Interviewer: We start with a 66-residue minibinder against the bacterial transcription termination/antitermination protein NusG.

The target: MNDAKWYALRIYSGQENKVRAYLDKEIEYQDMKDMIPNVMLPTEKIIEMKSGKQKHKEKMLYPGYIIIQMVLNEKAKHLVLNTPGILNFVGPQNAPIPLKPSEVEAIMGRIVEGAKEDKIVEVSFRVGDVVKVVDGPFNDFTGSVEEINEEKHKVKVLVSVFGRPTPIELDFLQVKLEK

The starting design: SYSKEEEKFLKLLEKALEELEKNNYKDAAIFSFPMYLALDDFKDDDEKYKKGIKLLEKFREKLDKQ

Folding the sequences together gives this model.
Amino acid sequence: MNDAKWYALRIYSGQENKVRAYLDKEIEYQDMKDMIPNVMLPTEKIIEMKSGKQKHKEKMLYPGYIIIQMVLNEKAKHLVLNTPGILNFVGPQNAPIPLKPSEVEAIMGRIVEGAKEDKIVEVSFRVGDVVKVVDGPFNDFTGSVEEINEEKHKVKVLVSVFGRPTPIELDFLQVKLEK
Amino acid sequence: SYSKEEEKFLKLLEKALEELEKNNYKDAAIFSFPMYLALDDFKDDDEKYKKGIKLLEKFREKLDKQ
């Protein structure tokens, strides 16, 4: 028992959610959860600023692929390969190579990290950098980064308002690096 | 010379080995799965695919020893 290992499946790109849903339904219908305990779409949550507006998106880490935890036997393989949208197992056709536990842990760590701290776009600026305010009442103003608080995700920007340097506190998402 | 698919695999391997040299085993492990996926793009080239699988397996062994 516990011979279930993680494998990668190549699927039609763009159909990841549909394929996952087909698999989940068929696994339940055939009572195959003991043989196929997990189906996972490796995604990360990102925050994208467009026109000063925050958008929450899920980005596929590996578009066109799903990972699946399963016992590699004929019944389980048949269920998987007969699912619409699945092309084949990644690796040698007759003997797919399972993922190592360290690889699965790395993938899972990226997914879990995103779920816990999914609001933060990577900070690309440092103290002294020139940034542009892209949201809020100071939209389109340019200033220099005076202080960064990574714990609270705040940045203090020194902006010239009516010719006077004025420190303002903004969220990381309200500024971008000026090139 | 290498095809585009082979170059992609080799670049990923290079990055993974750089992380191993720094003892960043968690970061190195992130490249393992993408390398496996890159190999699948030239699975029909028997000789190159087999060499790539051997390289991937050697890398995986280094990860497991930690």

How does it sit?

Designer: All structures and binding outcomes here are computed predictions, not laboratory measurements. The binder's second helix sets Phe33, Tyr36 and Leu37 against a hydrophobic patch that includes the target's Tyr62, Val90, Leu99 and Ile107. Around it, the binder's Asp40 and Asp41 pair with the target's Arg10, while its third helix offers Arg60 to Glu103 and Asp64 to Lys100.

Interviewer: The first variant gives the binder serine in place of Ala29, arginine in place of Ile30, asparagine in place of Asp45 and glutamate in place of Arg60. What happens?

Designer: Predicted affinity is far lower, and no reliable pose emerges. Glu60 would face the target's Glu103, formerly a salt-bridge partner, and Arg30 would meet the target's Arg110. Repulsion is plausible at both.

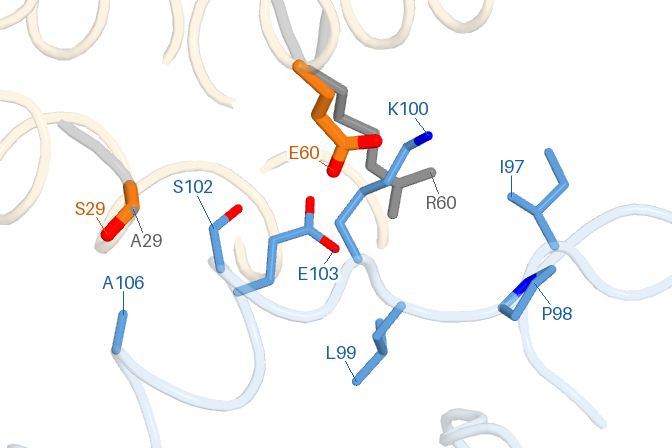
Glutamate at 60 and serine at 29, laid onto the earlier pose near the target's Glu103 and Ala106, with old side chains gray, new ones orange and target residues blue. Throughout, dashed lines are the polar contacts of just the one model drawn; the discussion ignores those that don't recur across predictions.

Interviewer: How about leucine in place of Ile30, tyrosine in place of Phe31, glutamine in place of Ser32 and arginine in place of Lys43?

Designer: That scores below the starting design, with the pose uncertain. Ser32 hydrogen-bonds to the target's Glu103, and longer glutamine may not fit there, but no change is isolated.

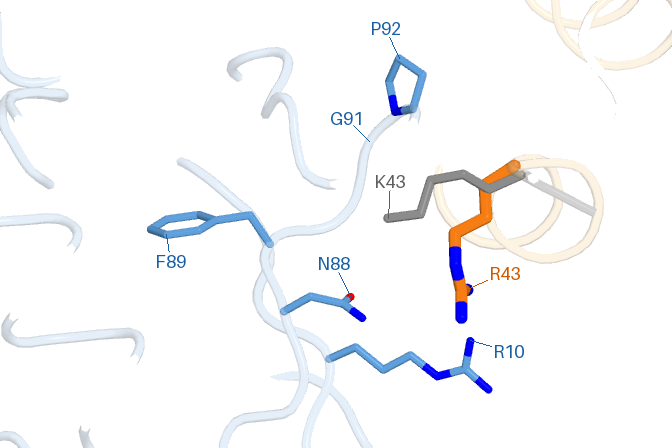
Arginine in place of Lys43, beside the target's Phe89 and Gly91.

Interviewer: And glycine in place of Lys26, glutamine in place of Lys43, histidine in place of Arg60 and asparagine in place of Leu63?

Designer: These are expected to hurt badly, and the binder finds no convincing position. Histidine, shorter and mostly neutral, probably cannot reproduce Arg60's salt bridge to the target's Glu103. Glycine may also loosen the second helix.

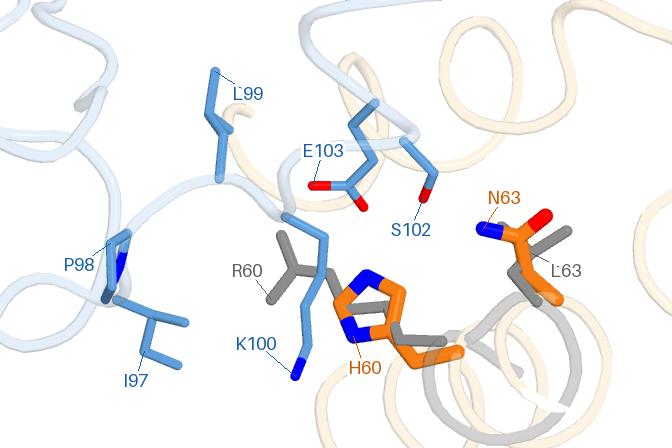
Histidine at 60 and asparagine at 63, laid onto the earlier pose near the target's Lys100, Ser102 and Glu103.

Interviewer: What of tyrosine in place of Phe33, methionine in place of Asp40, tyrosine in place of Lys43 and leucine in place of Ile53?

Designer: Predicted affinity is lower, again without a dependable pose. Methionine cannot keep Asp40's salt bridge to the target's Arg10, and Tyr33 would bring a hydroxyl into hydrophobic surroundings. Either could matter.

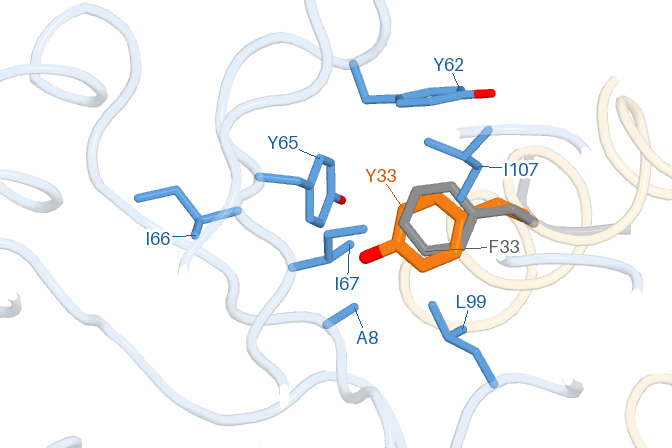
Tyrosine in place of Phe33, laid onto the earlier pose among the target's Ala8, Tyr62 and Ile107.

Interviewer: Suppose we take leucine in place of Ile30 and valine in place of Phe33?

Designer: Predicted affinity is far higher, making this the running best. Ile30 touches only the target's Arg110, whereas Leu30 also reaches Ala106 and Ile107. Val33 keeps the ring's contact with the target's Ala8 and exchanges the others for Tyr65 and Val90. The binder's Asp27 also pairs with Arg110. A smaller residue at 33 may let the helix settle better, though the two changes share the credit.

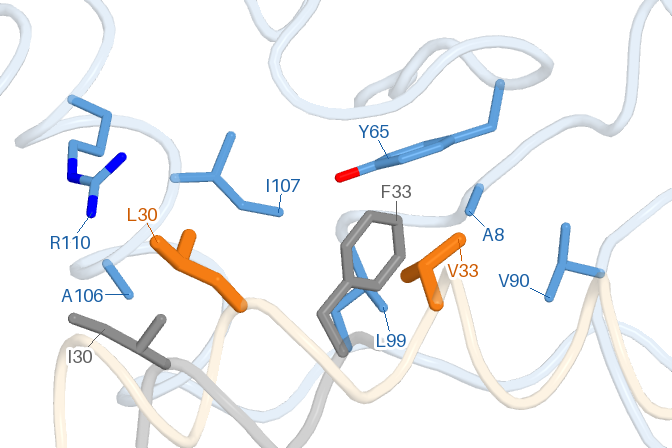
Valine in place of Phe33 and leucine in place of Ile30, with the target's Ala8, Val90 and Ile107.

Interviewer: From there, arginine in place of Leu30 and threonine in place of Ile53?

Designer: The variant scores far below the running best. Arg30 puts a positive charge near the target's Arg110, the pose moves, and the binder's Asp27 loses its salt bridge. Thr53 also gives up isoleucine's contact with the target's Pro92.

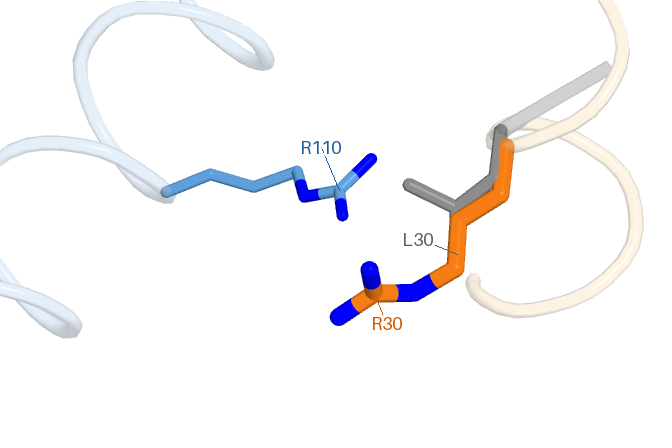
Arginine in place of Leu30 near the target's Arg110, with the old binder laid onto the new pose.

Interviewer: What about leucine in place of Tyr36, isoleucine in place of Tyr49, isoleucine in place of Glu57 and tyrosine in place of Asp64?

Designer: They are expected to hurt a great deal. In a shifted pose, Leu36 trades the target's Gly91 and Pro92 for Leu99, and Ile49 loses tyrosine's hydrogen bond to the target's Gln93 backbone. Tyr64 bonds to the target's Ser102 but forfeits the Lys100 salt bridge. The lost polar contacts may add up.

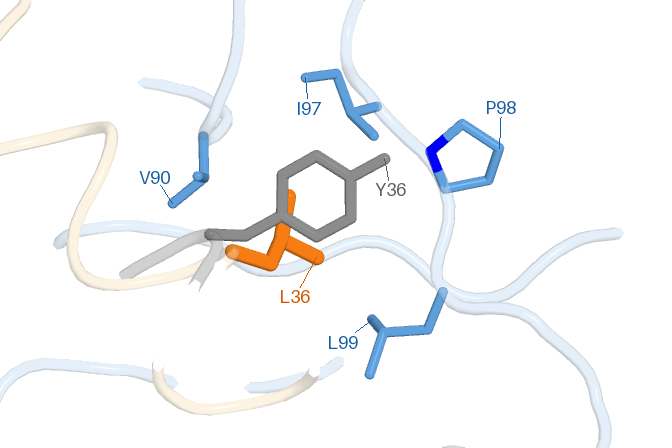
Leucine in place of Tyr36 near the target's Val90, Ile97 and Leu99, with the old binder laid onto the new pose.

Interviewer: And phenylalanine in place of Val33 with tryptophan in place of Asp64?

Designer: Predicted affinity falls sharply, leaving no trustworthy pose. The ring at 33 may crowd the interface, while tryptophan has no charge to offer the target's Lys100.

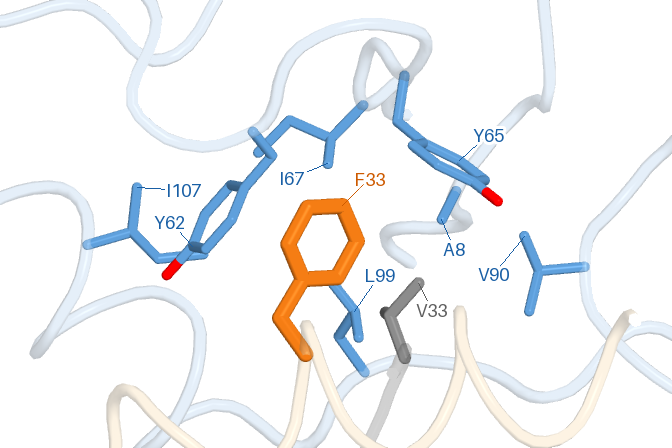
Phenylalanine in place of Val33, among the target's Ala8, Tyr65 and Val90.

Interviewer: How do methionine in place of Lys8 and tyrosine in place of Lys26 fare?

Designer: They score far below the running best. Met8 drops lysine's hydrogen bond to the target's Tyr62. Tyr26 gains bonds to the target backbone at Ala106 and Arg110, but the binder shifts, and its Leu30 leaves the target's Ile107. New contacts may come at the expense of better ones.

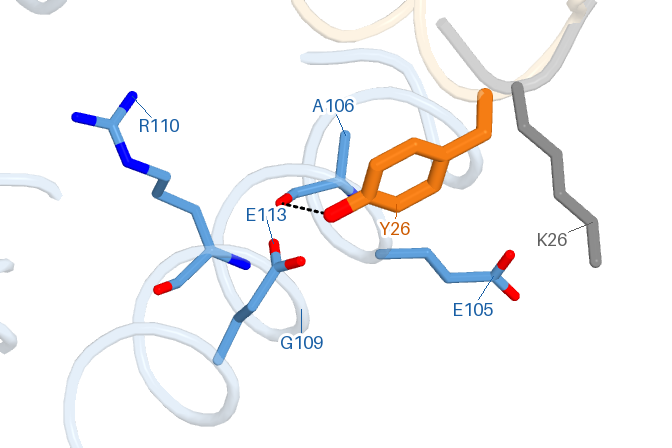
Tyrosine in place of Lys26 near the target's Ala106 and Arg110, with the old binder laid onto the new pose.

Interviewer: Next, glutamate in place of Pro34, arginine in place of Lys43, lysine in place of Asp44 and aspartate in place of Lys50?

Designer: This is expected to help, and all four carry forward as the running best. Lys43 bonds to the target's Asn94, whereas Arg43 lies against Asn88 and bonds to the backbone of Phe89 and Gly91, as suits its several hydrogen-bond donors. The other three make no lasting contact, although removing proline, which touches the target's Tyr62 and Tyr65, may relax the helix. The pose adjusts, bringing Val33 against the target's Tyr62, Leu99 and Glu103.

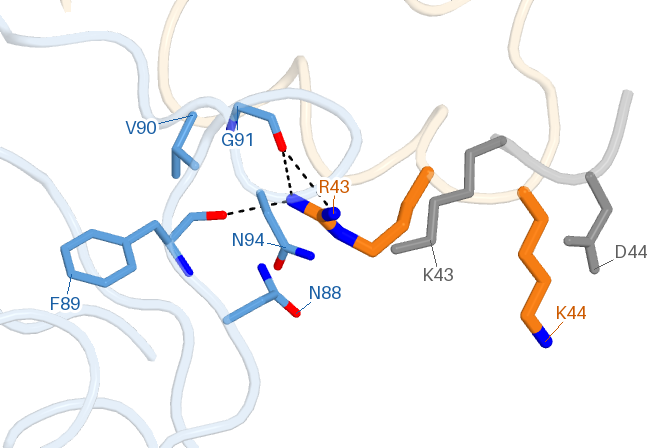
Arginine in place of Lys43 and lysine in place of Asp44, near the target's Asn88, Phe89 and Gly91.

Interviewer: Then glutamine in place of Lys26, phenylalanine in place of Tyr36, serine in place of Arg43 and tyrosine in place of Arg60?

Designer: Predicted affinity is much lower. Phe36 keeps its packing but, lacking a hydroxyl, loses bonds to the target backbone at Ala8 and Ile97. Ser43 disengages, and Gln26 and Tyr60 give up salt bridges to the target's Glu113 and Glu103. Blame cannot be apportioned.

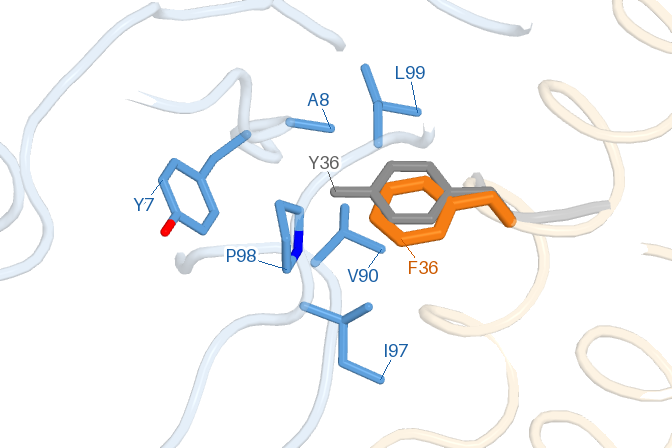
Phenylalanine in place of Tyr36, with the target's Ala8, Val90 and Ile97.

Interviewer: What about histidine in place of Ser32 and arginine in place of Val33?

Designer: The pair is expected to hurt severely, and the pose becomes unreliable. Arginine would force a long, charged side chain toward the target's Leu99 and Ile107, while histidine may disrupt serine's bond to the target's Glu103.

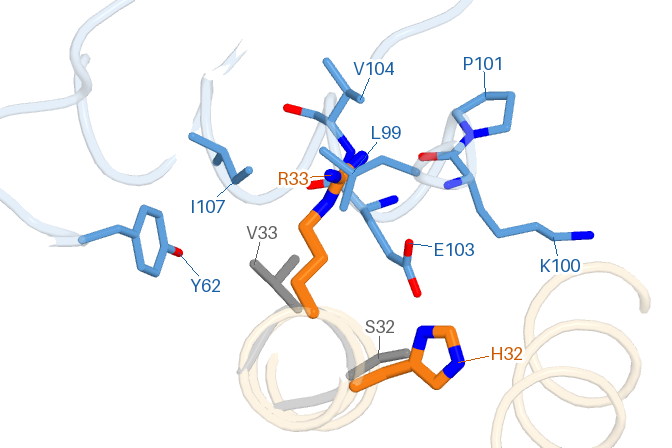
Arginine at 33 and histidine at 32, laid onto the earlier pose near the target's Leu99, Glu103 and Ile107.

Interviewer: And aspartate in place of Lys26 with lysine in place of Arg43?

Designer: Predicted affinity is about unchanged, so the running best stays. Asp26 loses the salt bridge to the target's Glu113, which therefore looks dispensable. Lys43 lets go, but the binder's Lys44 takes over the bonds to Phe89 and Gly91, perhaps compensating.

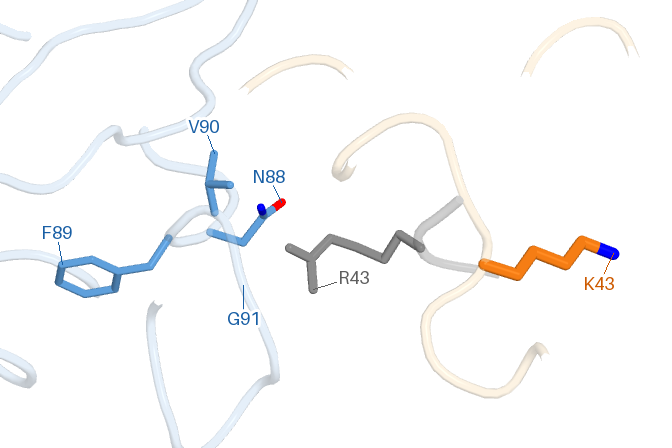
Lysine in place of Arg43, beside the target's Asn88, Phe89 and Gly91.

Interviewer: How about serine in place of Lys26, phenylalanine in place of Val33, lysine in place of Arg60 and isoleucine in place of Leu63?

Designer: That scores far below the running best. Phe33 reaches more target residues than valine, but the binder is displaced. Lys60 leaves the target's Glu103 for Ile11 and Tyr65, and the binder's Tyr36 loses its bond to Ala8. Bulk at 33 is again a suspect.

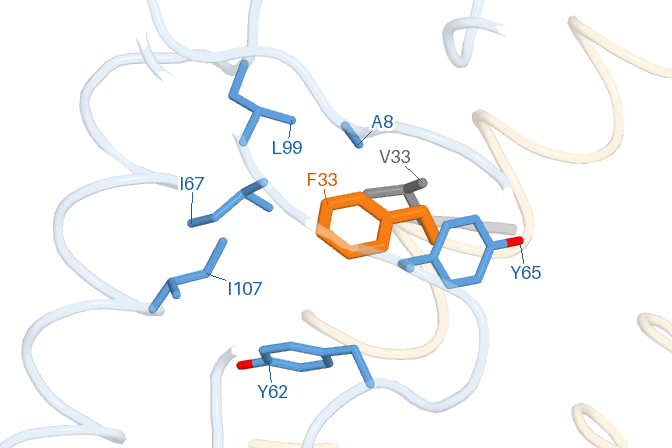
Phenylalanine in place of Val33 near the target's Tyr62, Leu99 and Ile107, with the old binder laid onto the new pose.

Interviewer: And methionine in place of Tyr36 with histidine in place of Tyr49?

Designer: They score about level with the running best, which stands. Met36 loses tyrosine's backbone bonds yet still covers the target's Val90 and Ile97 through Leu99. His49 loses a bond to the target's Gly91 but stays against it and adds Pro92. Packing may matter more here than the hydroxyls.

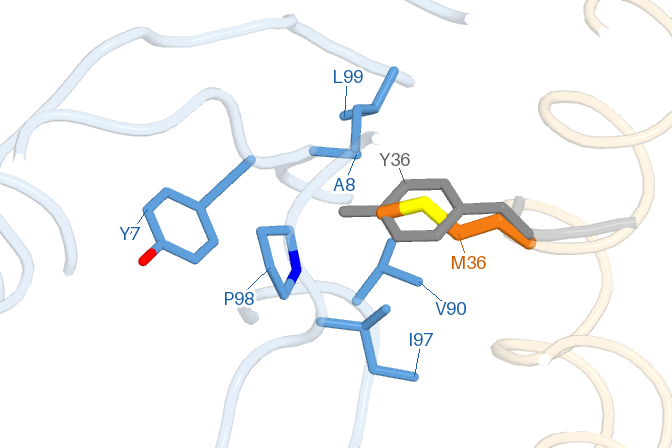
Methionine in place of Tyr36, with the target's Val90, Ile97 and Leu99.

Interviewer: Which design is best overall?

Designer: The one with Leu30, Val33, Glu34, Arg43, Lys44 and Asp50. Its predicted affinity is far higher than the starting design's, and its modelled interface is confident.

Its sequence: SYSKEEEKFLKLLEKALEELEKNNYKDAALFSVEMYLALDDFRKDDEKYDKGIKLLEKFREKLDKQ

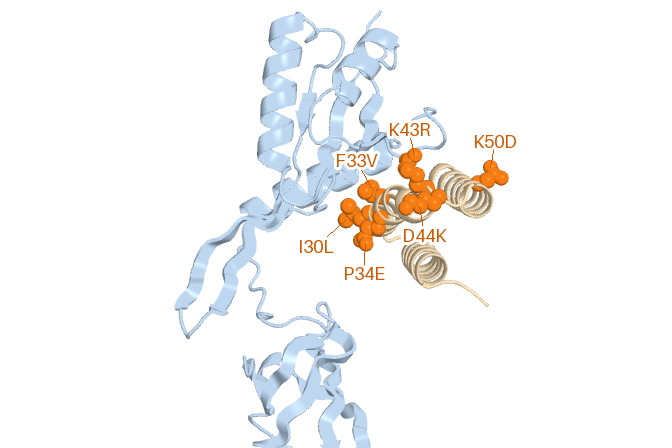
The final complex, with the target pale blue, the binder pale orange and side chains that differ from the start as orange spheres.

Interviewer: So what does this target want?

Designer: The predictions favor a hydrophobic center on the binder's second helix: leucine at 30 against the target's Ala106 and Ile107, compact valine at 33, Leu37 against Tyr62 and Tyr65, and tyrosine or methionine at 36 over Val90 and Leu99. Around it, they favor Ser32 and Arg60 facing the target's Glu103, Asp40 facing Arg10, Asp64 facing Lys100, and a basic residue at 43 or 44 reaching the Phe89 and Gly91 backbone. They disfavor bulk at 33, positive charge at 30 and broken salt bridges at 40, 60 or 64, though each of these lessons rests on changes made in combination.